Redesigning a nanobody against a bacterial PTS EIIB protein

The target is a bacterial PTS EIIB type-2 domain-containing protein: MAWEETPKPIFFERNTMSSIEAADVKKICLACEAGAGSSLMVKNSLIKKAKKAGLEVEIVHSPATQIPSDADIVVTHQGLAGVAKQSAPDNAVLIQYIMFMNDPSLNKLIKDLAEGNTITST

The starting nanobody, numbered sequentially along its chain, is: EVQLVESGGGLVQPGGSLRLSCAASGFTIRLYDMAWFRQAPGKEREFVAESRPNGPPRYGASVVGRFTMSRDDSKNTVYLQMNSLRAEDTAVYYCAARFILDDGGDYEYWGQGTLVTVSS

Backbone model:
């Protein structure tokens, strides 16, 4: 019987950074569908949450295919995560949400920024 | 490590007063709804008071007008001033915290409690 050792699978490295310290975050990009009005609602909700928590971060929105190269954190609906991952800067942290109102991942993002925690891709 | 430590419980006569403290560590109370709950033996836990960072305090119907909740963000501590105490105020008093964006949700952090006994 011939012994053949199968090489371990090669892990594909993610292009998106898995974590960032809150102090290093300057720009958050909300990645959305082109022409979707609901993205403005989520952006404005996120701005209000950040203001309530006393944060000074820039929050912009863009189509998921056109994420700014200087985005530190990319926020996107779970259904757009694949497109956003391909467009996002290699070093950006990806935060996915499901709910347009009071999403736990977005609330956790604001909490981590406000408390000076490490933020990890979802 | 997040910790809430209540203190100031004890034995007091009806009509007396007592001041409870809750010292927080591992987070800053500035961004939290802080609350007092109480539980008497054989009863369900009851809401007593809530202090929001940017709003007026709220009180349970059974204590309104007699209890005053306050906070001192610089000491990371909240207080419950209990006046005109009655026998029915006898309970273990718990401090609790909820992040300001979790409005309407359950309190995440809880203390171990401090016993208040109102008895002749």
């Amino acid at each position: 019987m011939a012994w053949e050792e199968t090489p371990k699978p090669i892990f594909f490295e993610r292009n998106t950074m898995s974590s960032i310290e809150a102090a290093d975050v300057k720009k958050i990009c909300l990645a959305c569908e082109a022409g979707a009005g609901s993205s403005l609602m989520v952006k404005n909700s996120l701005i209000k949450k950040a203001k309530k928590a006393g944060l000074e971060v820039e929050i912009v929105h863009s189509p998921a295919t056109q994420i700014p190269s200087d985005a530190d954190i990319v926020v996107t609906h779970q259904g757009l995560a694949g497109v956003a991952k391909q467009s996002a800067p290699d070093n950006a942290v990806l935060i996915q949400y499901i709910m347009f109102m009071n999403d736990p991942s977005l609330n956790k993002l604001i909490k981590d920024l406000a408390e000076g925690n490490t933020i990890t891709s979802t | 490590e997040v910790q809430l430590v209540e203190s100031g419980g004890g034995l007091v006569q009806p009509g007396g007063s007592l001041r409870l403290s809750c010292a927080a560590s591992g987070f800053t109370i500035r961004l939290y709804d802080m609350a007092w709950f109480r539980q008497a033996p054989g009863k369900e836990r009851e809401f007593v008071a809530e202090s929001r960072p940017n709003g007026p305090p709220r009180y349970g119907a059974s204590v309104v007008g007699r209890f005053t909740m306050s906070r001192d963000d610089s000491k990371n501590t909240v207080y419950l001033q209990m006046n005109s105490l009655r026998a029915e105020d006898t309970a273990v008093y718990y401090c609790a915290a909820r992040f300001i964006l979790d409005d309407g949700g359950d309190y995440e952090y809880w203390g171990q409690g401090t016993l208040v006994t109102v008895s002749s």

Every structure and binding outcome here is a computed prediction, not a laboratory measurement.

Q: The starting nanobody is the first parent. Its Y32 in CDR1 hydrogen-bonds to target E115, F27 grazes the same residue, and D102 in CDR3 brushes target N107. Is a design with F27Y, Y32R and D102K predicted to be stronger or weaker?

A: Weaker, with no reliable bound structure. Arginine might seem a natural partner for glutamate, but the added positive charges may suit this lysine-rich site poorly.

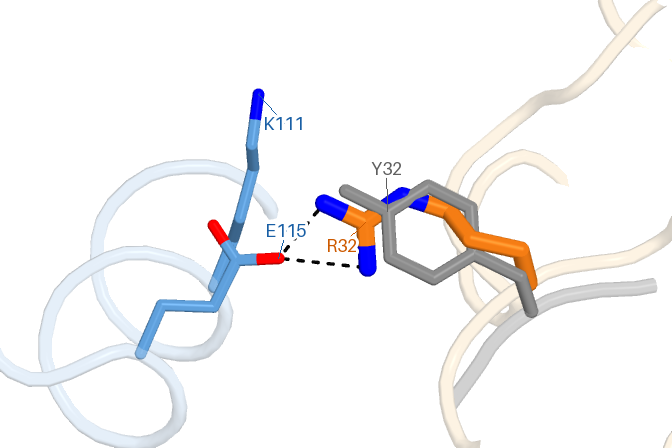
Y32R near target K111 and E115, with the old side chain gray, the new one orange and target residues blue. Throughout, dashed lines are the polar contacts of just the one model drawn; some don't hold up in repeat predictions, and the text doesn't count them.

Q: In CDR3, F99 rests on target K111, while L101 lies against target K49, N107 and I110 and hydrogen-bonds to N107 through its backbone. True or false: a design with Y32L, F99Y and L101A is predicted to bind about as well as the parent?

A: False; it fares worse, and its placement is uncertain. Leucine cannot make the Y32 hydrogen bond, which may contribute.

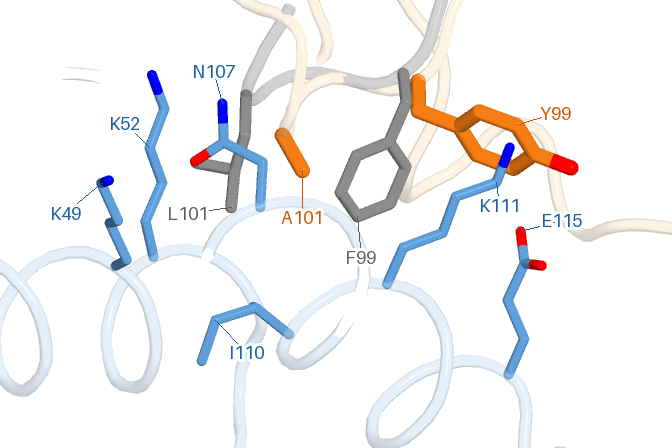
L101A and F99Y laid onto the parent's pose, near target K49, N107, I110 and K111.

Q: Y32H and L101H put histidine at both the hydrogen bond to target E115 and the nonpolar contact with target I110. Does predicted binding survive intact?

A: No, it weakens, and no clear binding mode emerges. Histidine is shorter than tyrosine and more polar than leucine, so either change could be responsible.

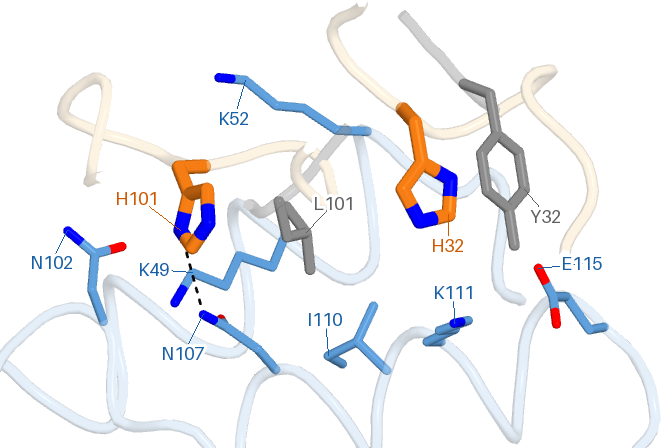
L101H and Y32H near target K49, N107, I110 and E115.

Q: Binder F27 and Y32 face target E115, and Y109 in CDR3 just reaches target K111. Would you expect F27L, Y32D and Y109W to make a better or a worse binder?

A: A worse one is predicted, without a dependable structure. Aspartate at 32 could repel target E115, though the other changes may also matter.

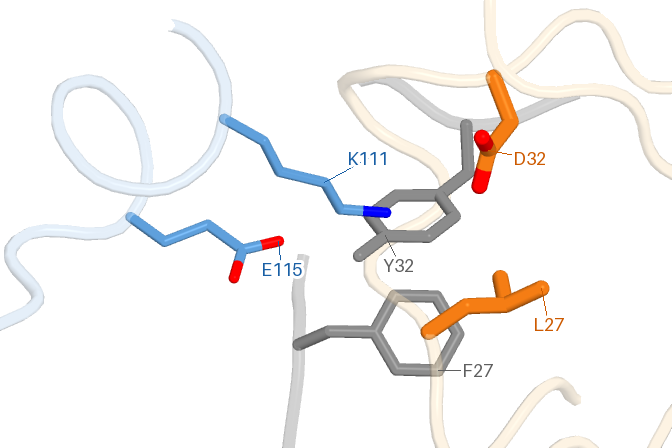
Y32D and F27L near target K111 and E115.

Q: F99L, L101G and D102A shrink the CDR3 side chains that meet target K49, N107, I110 and K111. Which better describes the modelled design, stronger than the parent or weaker?

A: Weaker, and it cannot be placed with confidence. Lost packing surface and a loop loosened by glycine are plausible causes.

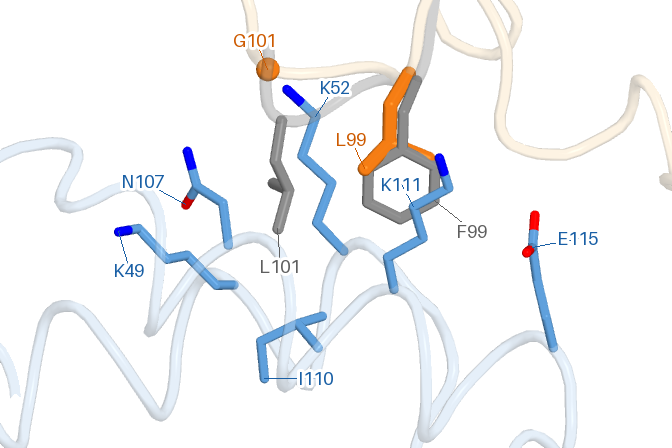
L101G and F99L superimposed on the parent's pose, near target K49, N107, I110 and K111.

Q: Binder I100 in CDR3 leans on target K52, while N54 in CDR2 has no lasting contact. True or false: N54E with I100F leaves predicted binding about the same?

A: False; it improves, and this design becomes the parent. F100 still meets target K52, and E54 stays off the interface. A flat ring may cover the lysine's hydrocarbon stem better, or the added negative charge may favor this basic site.

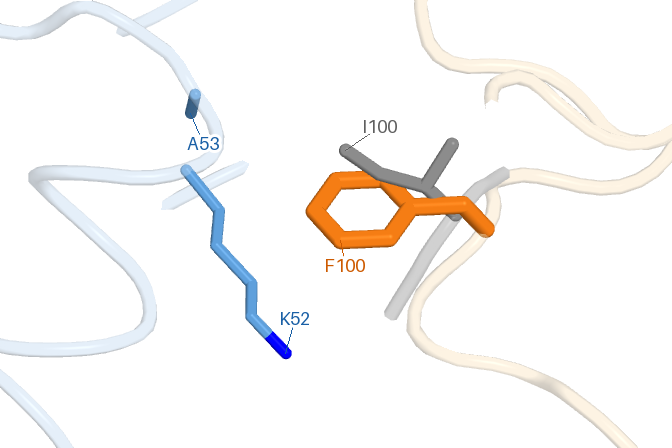
I100F beside target K52 and A53.

Q: In this parent, Y32 both hydrogen-bonds to target E115 and presses against it. Does predicted binding survive Y32N intact?

A: No, it weakens sharply, leaving no trustworthy pose. This change isolates position 32, where asparagine is probably too short to replace the tyrosine's bond and ring contact.

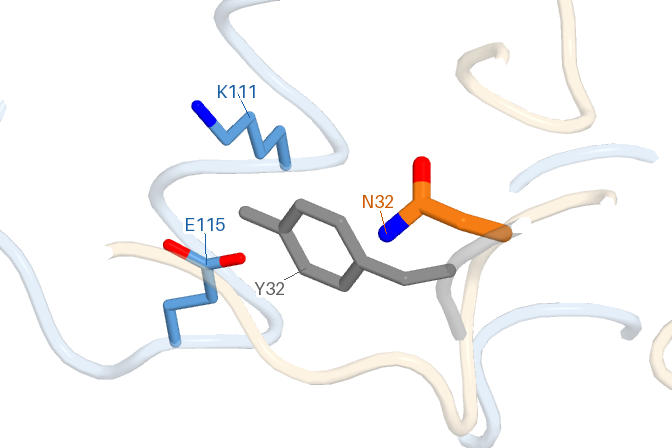
Y32N near target K111 and E115.

Q: T28 in CDR1 makes no consistent contact with the target. Would you expect T28K to give a better or a worse binder?

A: Neither; predicted binding is comparable. The lysine finds no steady partner either, and the change is not kept.

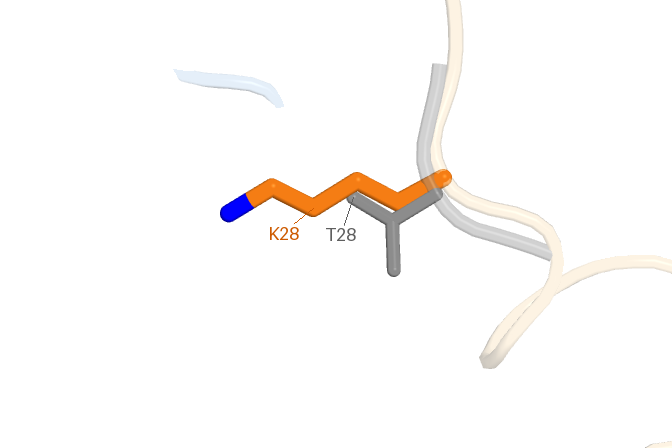
T28K, with no target residue close enough to draw.

Q: E108 in CDR3 forms a salt bridge with target K111, and E108R reverses its charge. Is the predicted result a stronger binder or a weaker one?

A: Neither, and the parent stays. R108 has no stable target contact, which suggests that the bridge adds little, as is common for charge pairs exposed to water.

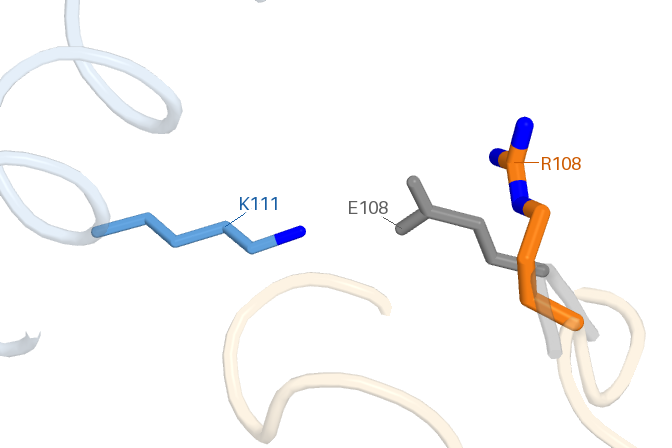
E108R near target K111.

Q: L101A, now alone, trims the side chain lying against target K49, N107 and I110. True or false: this design and the parent are predicted to bind about equally?

A: False; it does better and becomes the parent. A101 gives up target I110 but still touches K49 and N107 and keeps the backbone hydrogen bond. Binder F99 now reaches target I110, and binder F100 gains target K49 and A53. The smaller residue seems to let the neighboring rings settle against the helices.

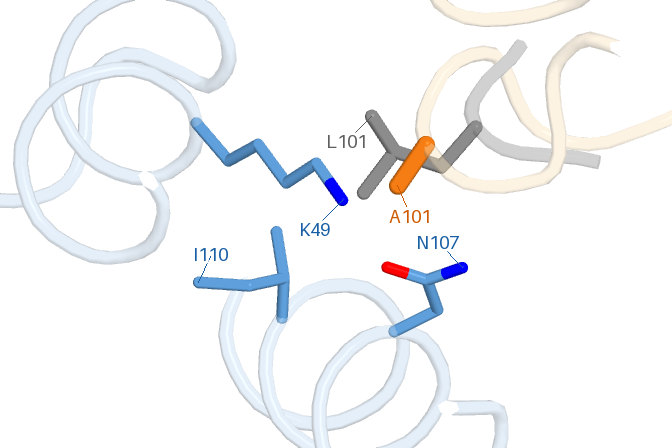
L101A beside target K49, N107 and I110.

Q: F100Y adds a hydroxyl to the ring covering target K49, K52 and A53. Does modelled binding come through intact?

A: No, it weakens. Y100 hydrogen-bonds to the backbone of target K49 and stays on K52, but loses its packing against K49 and A53. The new bond apparently does not repay the lost nonpolar fit.

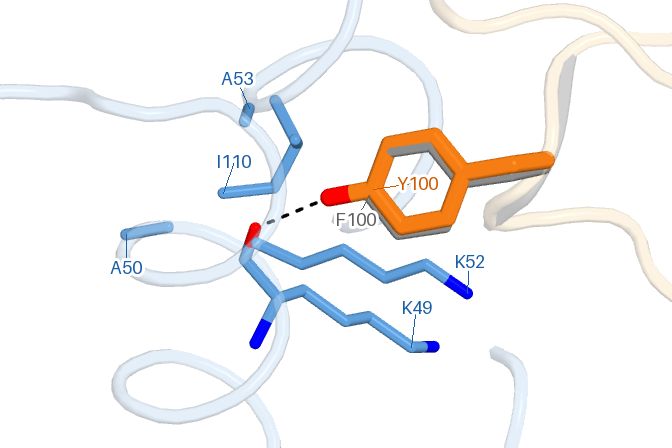
F100Y among target K49, A50, K52, A53 and I110.

Q: Binder T28 has no regular partner, D103 in CDR3 skims target N102, and E108 pairs with target K111. Do you expect T28K, D103E and E108Y to help or hurt?

A: Neither; predicted binding is similar, and the parent stays. K28 and Y108 make no steady contact, and E103 still only skims target N102. Again the salt bridge looks dispensable.

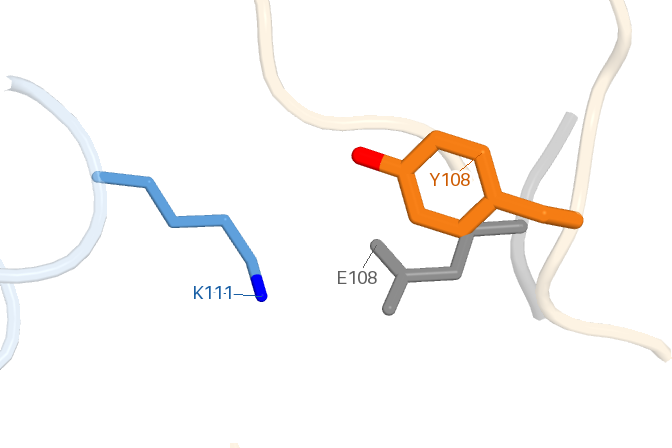
E108Y near target K111.

Q: Binder A101 touches target K49 and bonds through its backbone to N107, while binder Y109 now hydrogen-bonds to target K111. Is a design with A101P and Y109S predicted to be stronger or weaker?

A: Far weaker, with no convincing bound arrangement. Proline lacks a backbone NH and constrains the loop, and serine lacks tyrosine's reach, so either could break a hydrogen bond.

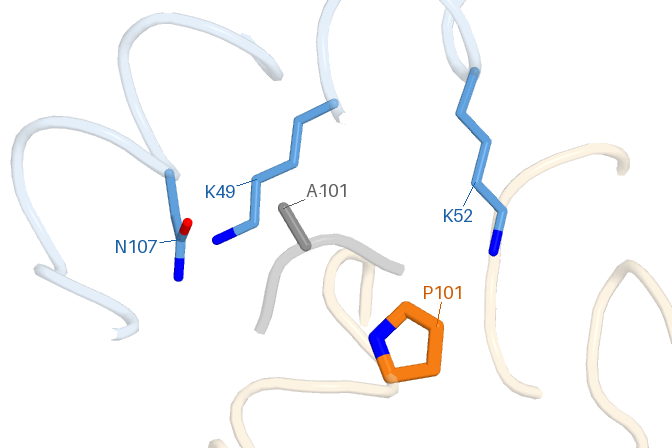
A101P laid onto the parent's pose, near target K49, K52 and N107.

Q: Binder T28 still lacks a steady contact. True or false: T28K alone on the current parent leaves computed binding about equal?

A: True. K28 again engages nothing consistently, and the parent keeps threonine.

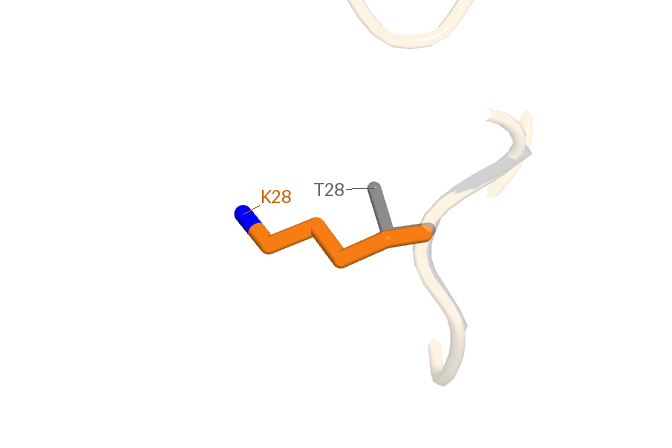
T28K, with no target residue within drawing distance.

Q: P57T and R58K alter CDR2 residues outside the interface, and A101L enlarges the residue against target K49 and N107. Does predicted binding hold up?

A: No, it weakens. L101 regains target I110, but binder F99 loses that contact, F100 loses target K49, and D102 loses a hydrogen bond to target N107. The CDR2 residues remain unengaged, so the likeliest cause is leucine holding its neighbors away.

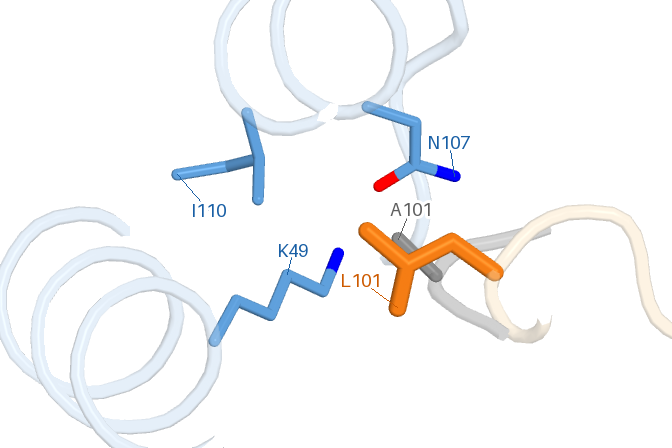
A101L beside target K49, N107 and I110.

Q: Binder R58 has no persistent target contact. Would you expect R58K alone to make a better or a worse binder?

A: Neither; the prediction is comparable, and the change is dropped. K58 keeps the charge and also lacks a partner, consistent with leucine causing the previous loss.

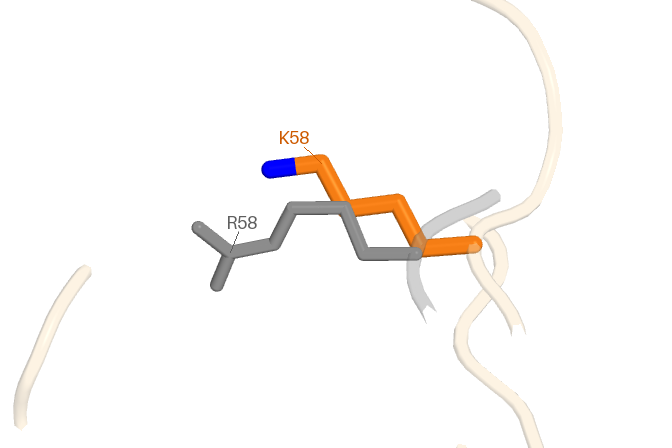
R58K, with no target residue near enough to show.

Q: T28 and I29 in CDR1 have no steady hold on the target, and E108 bridges to target K111. Is a design with T28K, I29F and E108Y predicted to be stronger or weaker?

A: Stronger, and all three changes are kept. K28 now lies along target A114 and E115, hydrogen-bonds to the A114 backbone, and bonds through its own backbone to E115. Binder F99 gains target A114, while Y108 only grazes target K111. F29 has no stable contact, but since T28K and E108Y brought no gain earlier, it may reshape CDR1 to bring K28 into reach. No design tests I29F alone.

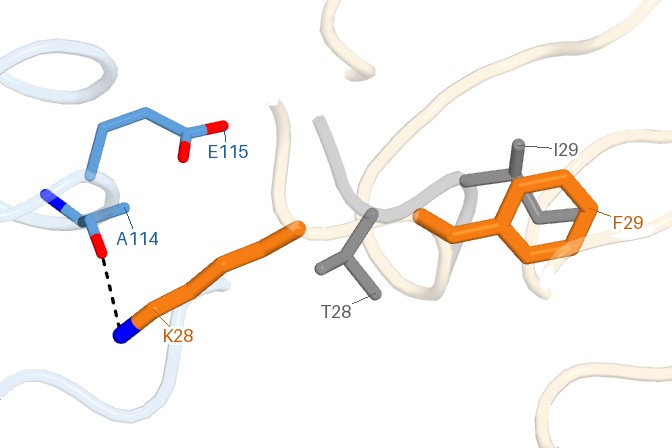
T28K and I29F near target A114 and E115.

This last design is the best overall and is predicted to bind far better than the start. It carries T28K, I29F, N54E, I100F, L101A and E108Y: EVQLVESGGGLVQPGGSLRLSCAASGFKFRLYDMAWFRQAPGKEREFVAESRPEGPPRYGASVVGRFTMSRDDSKNTVYLQMNSLRAEDTAVYYCAARFFADDGGDYYYWGQGTLVTVSS

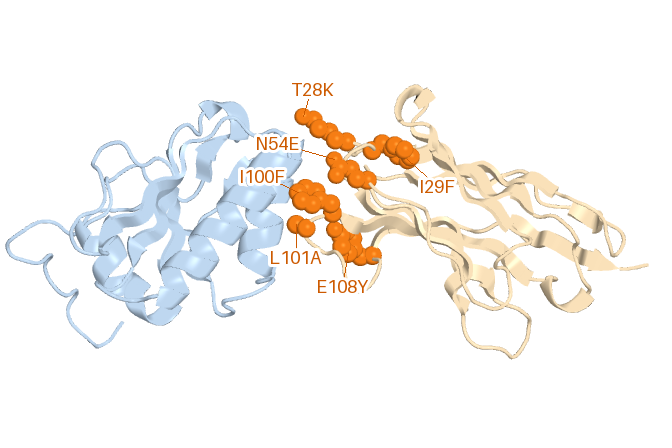
The final complex, with the target pale blue, the binder pale orange and side chains that differ from the start as orange spheres.

The predictions favor a CDR3 that lays aromatic rings on the nonpolar parts of the target's helices, lysine stems included. Binder F99 covers target I110, K111 and A114, and binder F100 covers target K49, K52 and A53. Beside them, position 101 does best as a small alanine with its backbone bonded to target N107. Binder D102 and Y109 add hydrogen bonds to target N107 and K111, respectively.

In CDR1, the predictions favor tyrosine at 32 to reach target E115, with binder L31 resting on target A53. Lysine at 28 engages target A114 and E115, but only in the design that also has F29. The salt bridge from binder position 108 appears optional. The changes to avoid are replacing Y32, adding a hydroxyl to F100, and putting bulk, or probably proline, at 101.